Side-chain requirements of a nanobody directed at an acylphosphatase

The target was an acylphosphatase from Planctomycetia, a member of a family of small enzymes that hydrolyse acyl phosphates. The binding site comprised the end of a helix, neighbouring strands and loops, and a stretch near the C-terminus.

Target sequence: MQRQEVFFSGRVQGVGFRYTTRSIAARYAVTGYVENLPDGRVHMIAEGEPAEVKAFVRAVADEMQPNITDMKTDARAANGEFAGFTIRT

Starting nanobody sequence: QVQLQESGGGLVQPGGSLRLSCAASGSPDNLLSMGWYRQDPGKGRELVALINIVGRILYAGSVKGRFTISRDNAKNTVYLEMSSLKPEDTAVYYCNAVFKDGYGRDLQFWGQGTQVTVSS

In silico complex, binder last:
Amino acid sequence: MQRQEVFFSGRVQGVGFRYTTRSIAARYAVTGYVENLPDGRVHMIAEGEPAEVKAFVRAVADEMQPNITDMKTDARAANGEFAGFTIRT
Amino acid sequence: QVQLQESGGGLVQPGGSLRLSCAASGSPDNLLSMGWYRQDPGKGRELVALINIVGRILYAGSVKGRFTISRDNAKNTVYLEMSSLKPEDTAVYYCNAVFKDGYGRDLQFWGQGTQVTVSS
């Protein structure tokens, strides 16, 4: 299993980004969470099989493309700590 | 209110099999996922297997090919068929369910846990 940590920049808060992300996550075998950061970015952790996580992250980026000006991704080994995929507040 | 009840744990010899069940009562319609997690003493819970609303399945690498998760949607019940059990599979196994409420908030529910012990 792989973990991807993703930071989305742009007009990403207050536009339904987190709810859209969770809706998309229901269609993938991923765990983790999505949250708003105080600096105005959206932060996401996703864990799962490498191809599934990659497809999930791509689906989120494609859906929210008009709102995203920059996207930073880091990949590492998963530890399986998350229950489902949730929104953190 | 959702309640989760695990069953099927016990003592088994290495190479043995067990079937865990988790029945959910009072389930809302907005299920996101159900899964099995396990915990060794002094450690956090870790994913064993997860099945989401559309039937996608995720296994921990350590159990892939040995464990099988399934769900009976009519009964809101998830199962874990465990085979080729090893001493390192010894843990408390917890059922988890994640639901979405009418305001889009995530609700998590955990069972009380069932002990699985693999020992000769």

All structures and binding effects described here were predicted by computation, not measured. Numbering runs sequentially along each chain rather than by an antibody scheme, and residues belong to the binder unless assigned to the target. Each mutant was made from, and compared with, the best design so far, termed the baseline.

The first mutant combined Asp29 to Ser in CDR1 with Lys100 to Tyr in CDR3. Asp29 had no persistent contact, while Lys100 lay against target Arg22. The predicted verdict was an improved binder, and both substitutions were kept. Ser29 remained uninvolved, and Tyr100 also rested on the arginine. Replacing a positive charge beside it with an aromatic ring may have relieved repulsion, although neither substitution was tested alone.

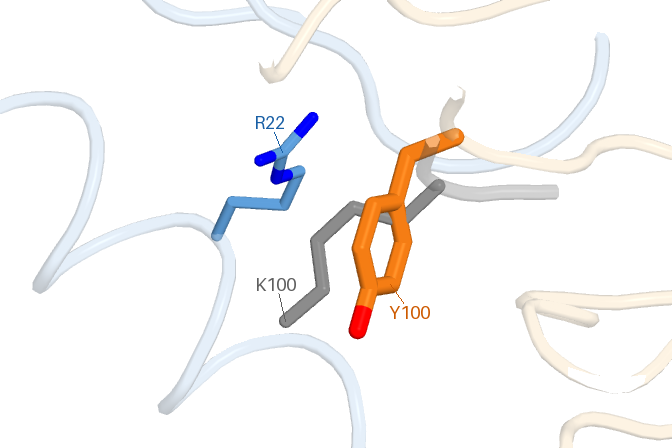
Lys100 to Tyr beside target Arg22, with the old side chain gray, the new one orange and the target blue. The close-ups each come from a single predicted structure, whose polar contacts are dashed; a bond that most other predictions lack is treated as absent in the text.

Ile57 to Trp altered a CDR2 residue that only grazed target Ala29. Benchmarked against the baseline, the mutant ranked lower for predicted binding. The tryptophan was equally peripheral, and Gln108 gained packing and a hydrogen bond at target Ala83, so the contacts did not explain the decline.

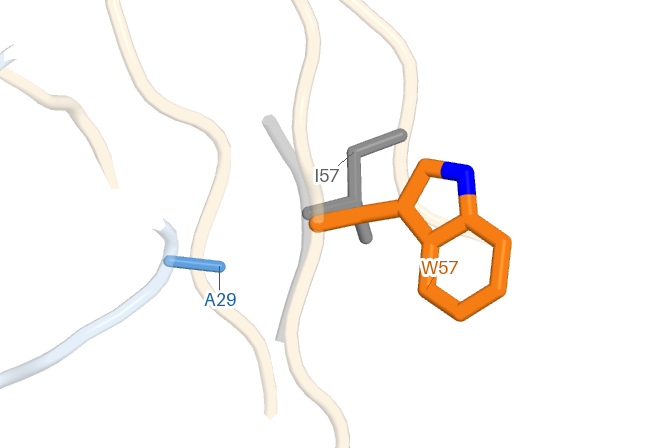
Ile57 to Trp beside target Ala29.

Asn96 to Pro changed a CDR3 residue in marginal contact with target Ala83. This binder was expected to bind far less avidly than the baseline. Proline settled against that alanine, but Val54 left target Arg27, Lys64 lost its salt bridge to target Glu49, and Gly104 lost its backbone hydrogen bond to target Arg22. Proline, which lacks an amide hydrogen, may have distorted the base of the loop.

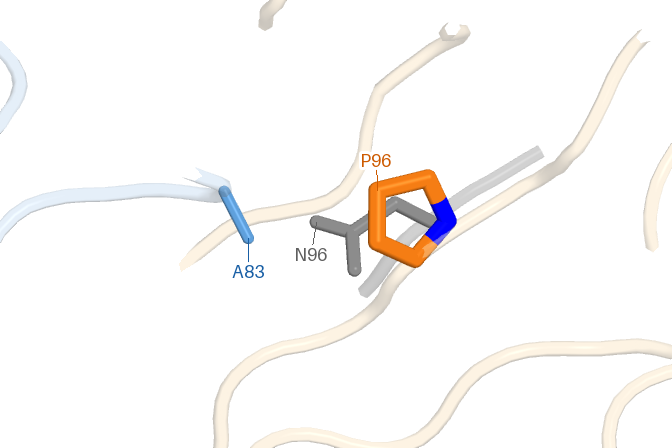
Asn96 to Pro beside target Ala83.

Leu58 to Val shortened a CDR2 side chain nestled against target Met1, Ala29 and Gly48. With valine in place, the modelled binder underperformed the baseline. Val58 exchanged target Gly48 for target Val30, while Leu47 parted from target Met1 and Arg56 lost its salt bridge to target Glu52. The shorter side chain perhaps shifted the surrounding packing.

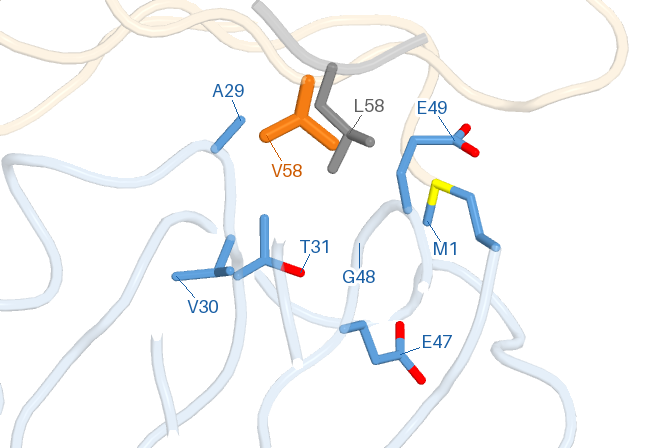
Leu58 to Val among target residues including Met1, Ala29, Val30 and Gly48.

Ile53 to Thr and Arg56 to Tyr in CDR2 accompanied Gln108 to Ile in CDR3. Ile53 had brushed target Ala26, and Gln108 target Ala83 and Thr86; Arg56 had engaged the target's Arg27 backbone, Tyr28, Ala29 and Glu52. The mutant was predicted to bind less strongly. Thr53 made no lasting contact and Ile108 packed more closely, while Tyr56 offered packing without arginine's hydrogen bond or salt bridge. Those polar losses may have contributed.

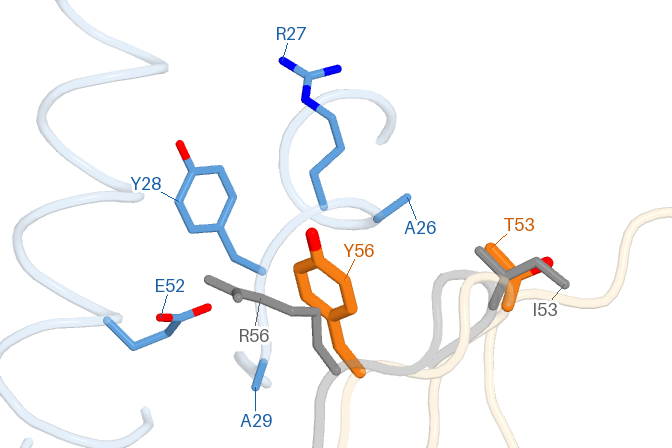
Arg56 to Tyr and Ile53 to Thr with target Ala26, Arg27, Tyr28, Ala29 and Glu52.

Tyr59 to Asp in CDR2 was combined with Asn96 to Ser and Asp106 to Asn in CDR3. Tyr59 had skimmed target Met1 and Glu49, and Asn96 target Ala83. Asp106 had lain against target Arg22 and Thr86, forming a salt bridge with the former and a hydrogen bond to the backbone of target Ile87. The computed verdict was a greatly impaired binder. No reliable arrangement of the complex emerged, and the lost salt bridge was only one possible cause.

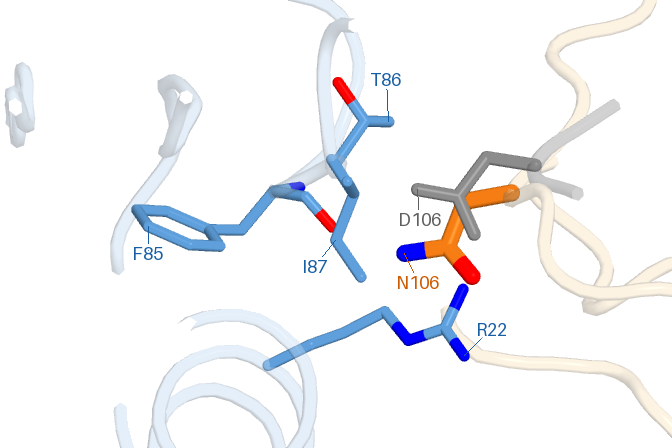
Asp106 to Asn, overlaid on the baseline pose, with target Arg22, Thr86 and Ile87.

Ile53 to Arg and Asp106 to His replaced a light contact with target Ala26 and the acidic partner of target Arg22. Against the baseline, the mutant ranked far lower for predicted binding. It could not be placed with confidence. Removing an acid and adding a base plausibly suited this arginine-bearing helix poorly.

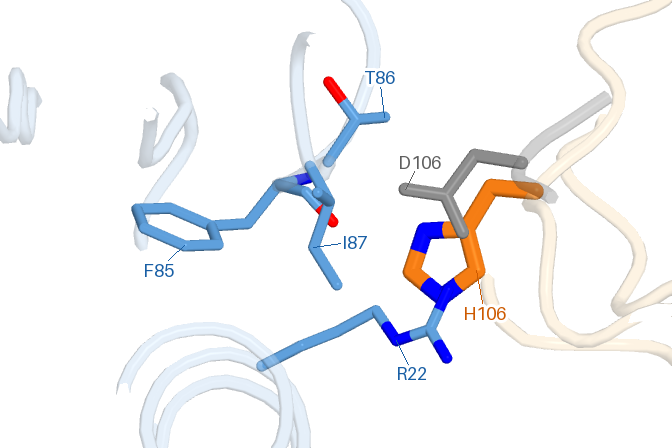
Asp106 to His, overlaid on the baseline pose, with target Arg22, Thr86 and Ile87.

Ile57 to Phe changed the residue at the fringe of target Ala29. The binder was expected to bind less avidly than the baseline. Phe57 stayed marginal, and Arg56 lost its contact with that alanine. Since tryptophan also fared worse, the β-branched isoleucine may have supported the local conformation better than an aromatic residue.

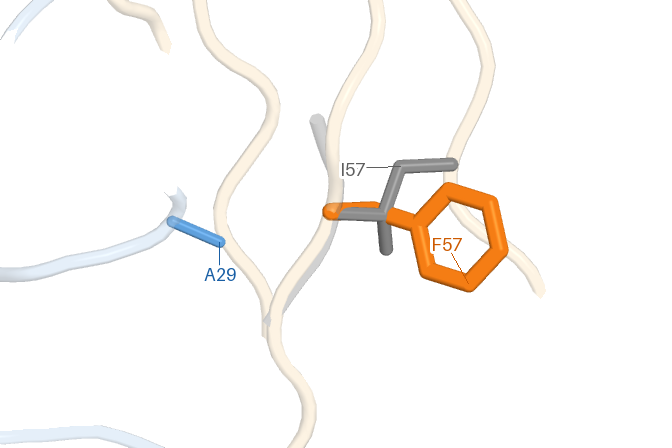
Ile57 to Phe beside target Ala29.

Gly104 to Lys, Asp106 to Leu and Gln108 to Val altered two CDR3 partners of target Arg22 and a loose neighbour of target Ala83 and Thr86. With these in place, the binder fell far short of the baseline in predicted binding. No dependable pose was found. A new positive charge and a missing carboxylate probably made the loop less hospitable to the arginine.

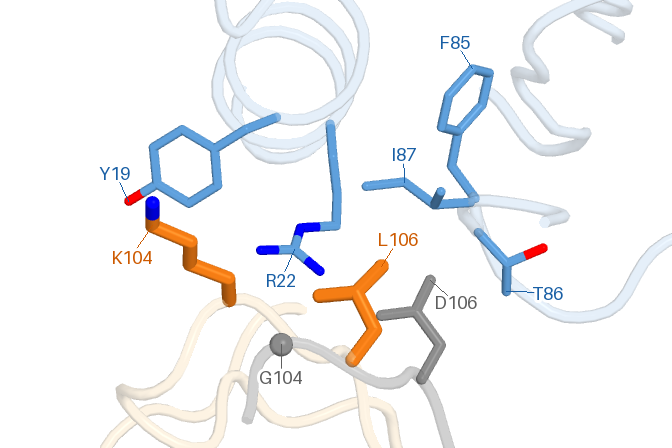
Asp106 to Leu and Gly104 to Lys with target Tyr19, Arg22, Thr86 and Ile87.

Ile53 to Ala trimmed the residue near target Ala26, while Asp106 to Glu lengthened the acid linking target Arg22 and Ile87. The mutant was predicted to bind much less strongly. Ala53 had no stable contact; Glu106 kept the salt bridge and packing but lost the hydrogen bond to target Ile87. Reach might therefore have mattered alongside charge, although Ala53 could have contributed.

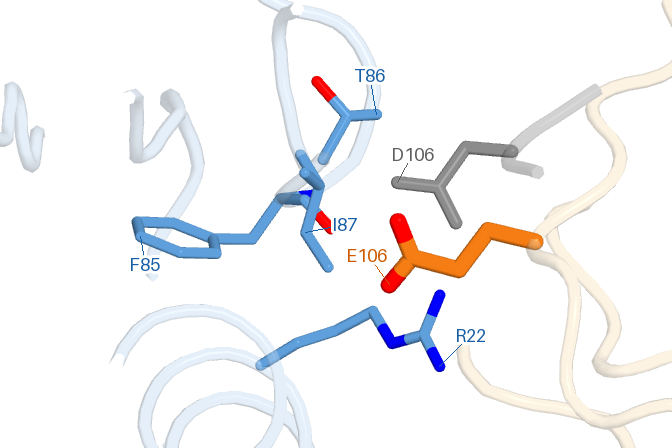
Asp106 to Glu with target Arg22, Phe85, Thr86 and Ile87.

Asp106 to Asn, made alone, exchanged the acid contacting target Arg22, Thr86 and Ile87 for an amide. The predicted verdict was a severely impaired binder, with no trustworthy pose. Because the two side chains are nearly the same size, this pointed to a need for the carboxylate itself.

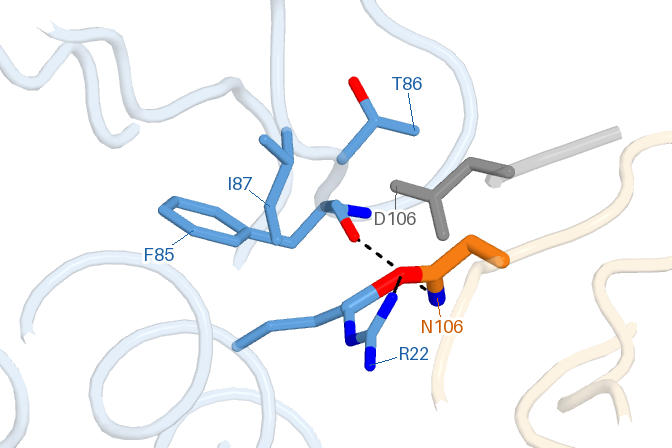
Asp106 to Asn with target Arg22, Phe85, Thr86 and Ile87.

Arg56 to Met and Leu58 to Met changed two residues flanking target Ala29. Benchmarked against the baseline, the mutant ranked about equally for predicted binding and was not adopted. Met56 lay along target Arg27, Tyr28 and Ala29, and Met58 reached target Met1, Ala29, Val30 and Thr31. Broader packing may have offset the loss of arginine's polar contacts and of the hydrogen bond from Asn52 to target Tyr28.

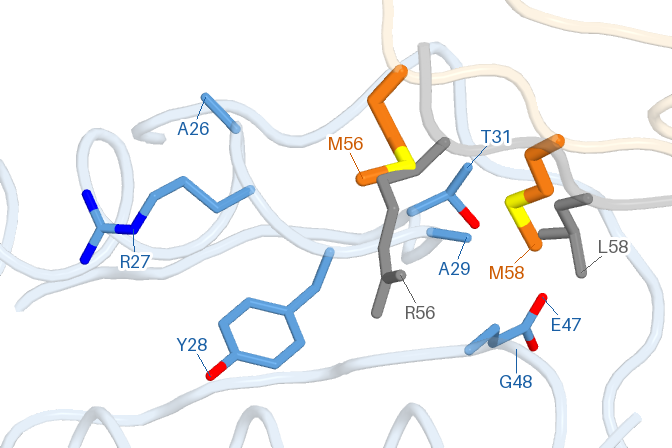
Leu58 to Met and Arg56 to Met with target Arg27, Tyr28, Ala29, Thr31 and Gly48.

Ser33 to Pro in CDR1 and Arg105 to Phe in CDR3 replaced residues that scarcely met target Gly84 and Arg22, respectively. The binder was expected to bind far less avidly than the baseline, and its placement was uncertain. Such slight contacts did not explain the drop, though proline may have strained the backbone.

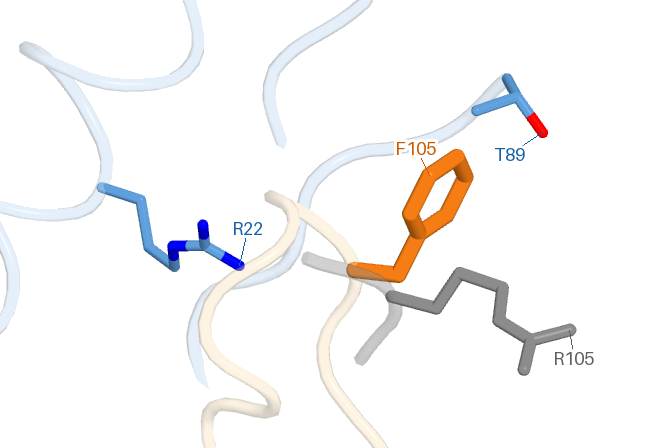
Arg105 to Phe with target Arg22 and Thr89.

Asn52 to Asp was paired with Tyr59 to Leu in CDR2. Asn52 had hydrogen-bonded to the backbone of target Ala26 and Tyr28, whereas Tyr59 only bordered target Met1 and Glu49. With both in place, the modelled binder greatly underperformed the baseline. No convincing complex was obtained. Aspartate cannot normally donate hydrogen bonds to backbone carbonyls, a plausible cause that was not isolated.

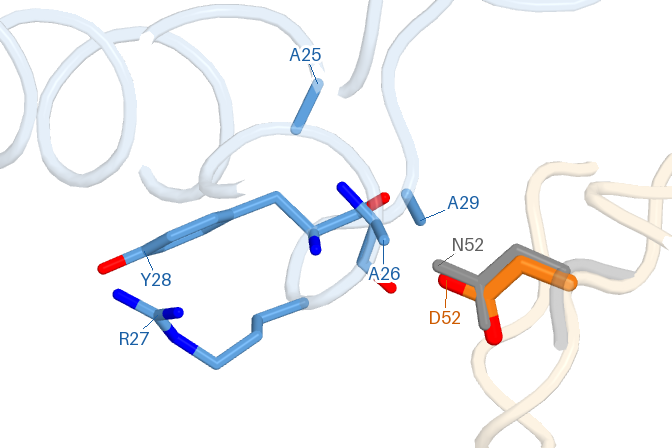
Asn52 to Asp, overlaid on the baseline pose, with target Ala25 through Ala29.

Leu32 to Met in CDR1 accompanied Asp106 to Thr. Leu32 had grazed target Arg22 and Phe85, and Asp106 had paired with that arginine. The mutant was predicted to bind far less strongly. Met32 gained packing against target Arg22 and Ala26, but Thr106 retained only target Thr86. The added packing apparently could not replace the polar interactions.

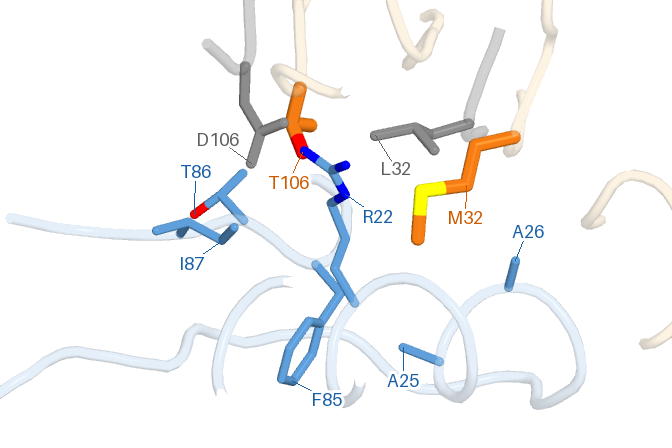
Asp106 to Thr and Leu32 to Met with target Arg22, Ala26, Phe85, Thr86 and Ile87.

Val54 to Ala reduced a CDR2 side chain resting on target Arg27. The computed verdict was an improved binder, which became the baseline. Ala54 merely brushed target Ala26, so no new packing explained the gain; a smaller residue perhaps fitted more easily against the helix end.

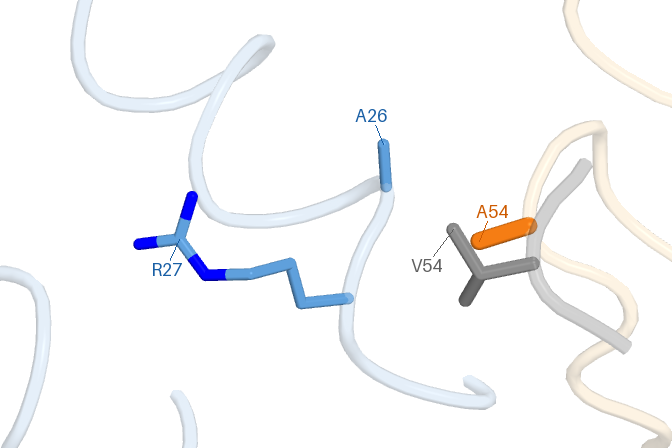
Val54 to Ala with target Ala26 and Arg27.

Asn52 to Val, Tyr59 to Val and Asp106 to Trp replaced, respectively, the partner of target Ala26 and Tyr28, a peripheral neighbour of target Met1, and the partner of target Arg22. The mutant ranked far below the baseline for predicted binding. It had no well-defined pose, probably because two polar anchors were removed together.

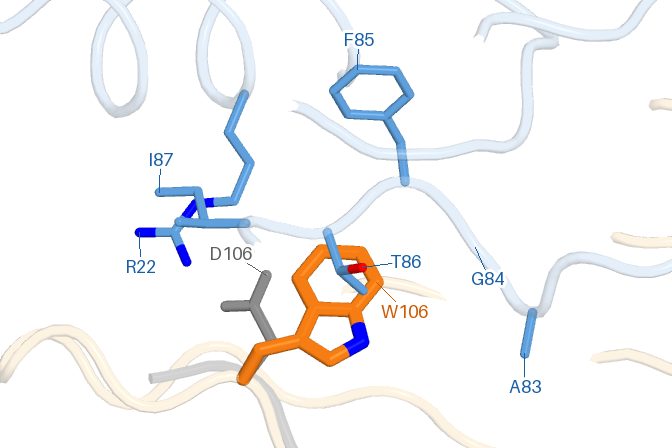
Asp106 to Trp, overlaid on the baseline pose, with target Arg22 and Ala83 through Ile87.

Pro28 to Leu in CDR1 was combined with Arg56 to Lys and Gln108 to Ser. Pro28 had no regular contact, and Gln108 skimmed target Ala83 and Thr86. Arg56, by then without its salt bridge, lay along target Arg27, Tyr28 and Ala29, hydrogen-bonding to the backbone of the first. The binder was expected to bind more avidly than the baseline, and all three substitutions were kept. Lys56 preserved the packing without that bond, Leu28 stayed clear, and Ser108 grazed target Ala83. Framework Tyr37 gained a hydrogen bond to the backbone of target Gly84, suggesting better seating, although no single substitution could be credited.

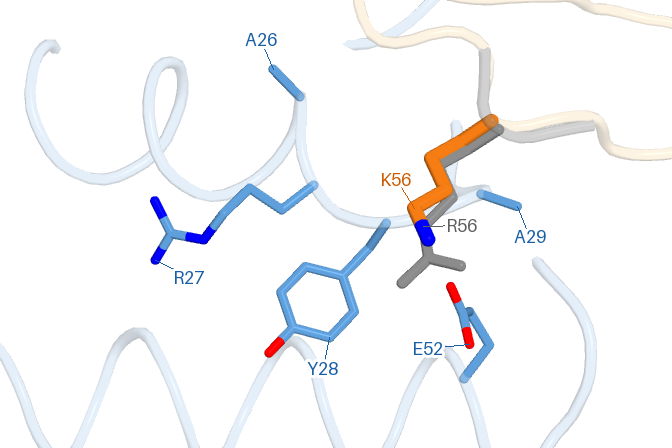
Arg56 to Lys with target Ala26, Arg27, Tyr28, Ala29 and Glu52.

Val98 to Ala shortened a CDR3 residue pressed against target Ala83. With alanine in place, the binder fell far below the baseline in predicted binding. Ala98 hardly reached its partner, and the links from Tyr37 to target Gly84 and from Lys64 to target Glu49 disappeared. Valine's bulk probably helped to seat the wider interface.

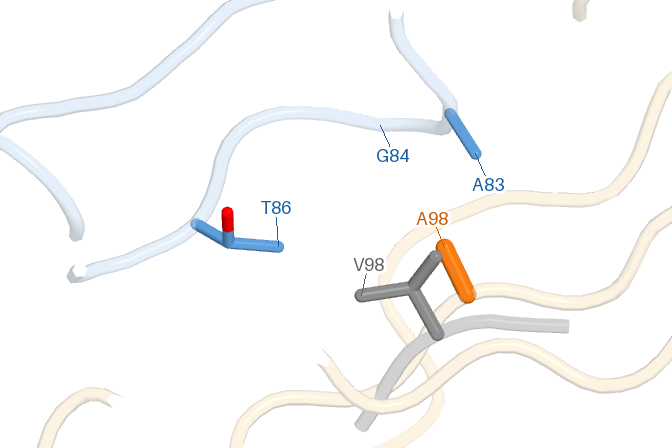
Val98 to Ala with target Ala83, Gly84 and Thr86.

The best design thus carried Pro28 to Leu, Asp29 to Ser, Val54 to Ala, Arg56 to Lys, Lys100 to Tyr and Gln108 to Ser. It ranked far above the starting nanobody for predicted binding, with a confidently modelled interface.

Final sequence: QVQLQESGGGLVQPGGSLRLSCAASGSLSNLLSMGWYRQDPGKGRELVALINIAGKILYAGSVKGRFTISRDNAKNTVYLEMSSLKPEDTAVYYCNAVFYDGYGRDLSFWGQGTQVTVSS

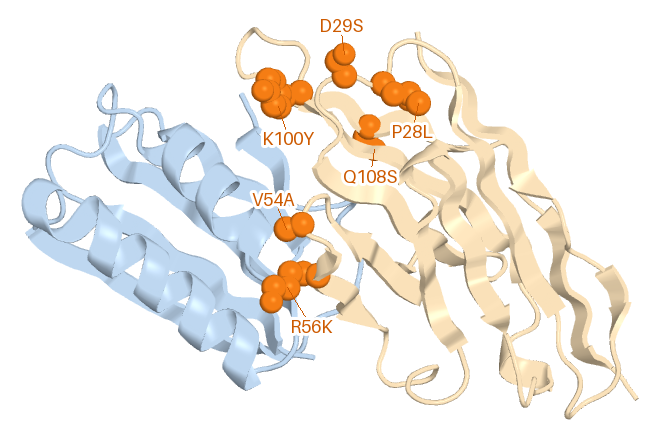
The final complex, with the target pale blue, the binder pale orange and the substituted side chains as orange spheres.

The predictions most clearly favored aspartate at position 106, linking target Arg22 to the backbone of target Ile87, and valine at 98 against target Ala83. The preferred designs also retained the Asn52 amide for backbone hydrogen bonds and Leu58 for hydrophobic packing. The framework contributed Tyr37, Leu47 and Trp110 along the target loop from Gly80 to Gly84, and Lys64 opposite target Glu49, although none was varied. Alanine was favored at 54, as were tyrosine at 100 and a long, flexible lysine at 56, the latter two only within combined substitutions. The predictions disfavored aromatic residues at 57, proline at 96, shortening at 58 or 98, and every mutant that replaced Asp106, even with another acid.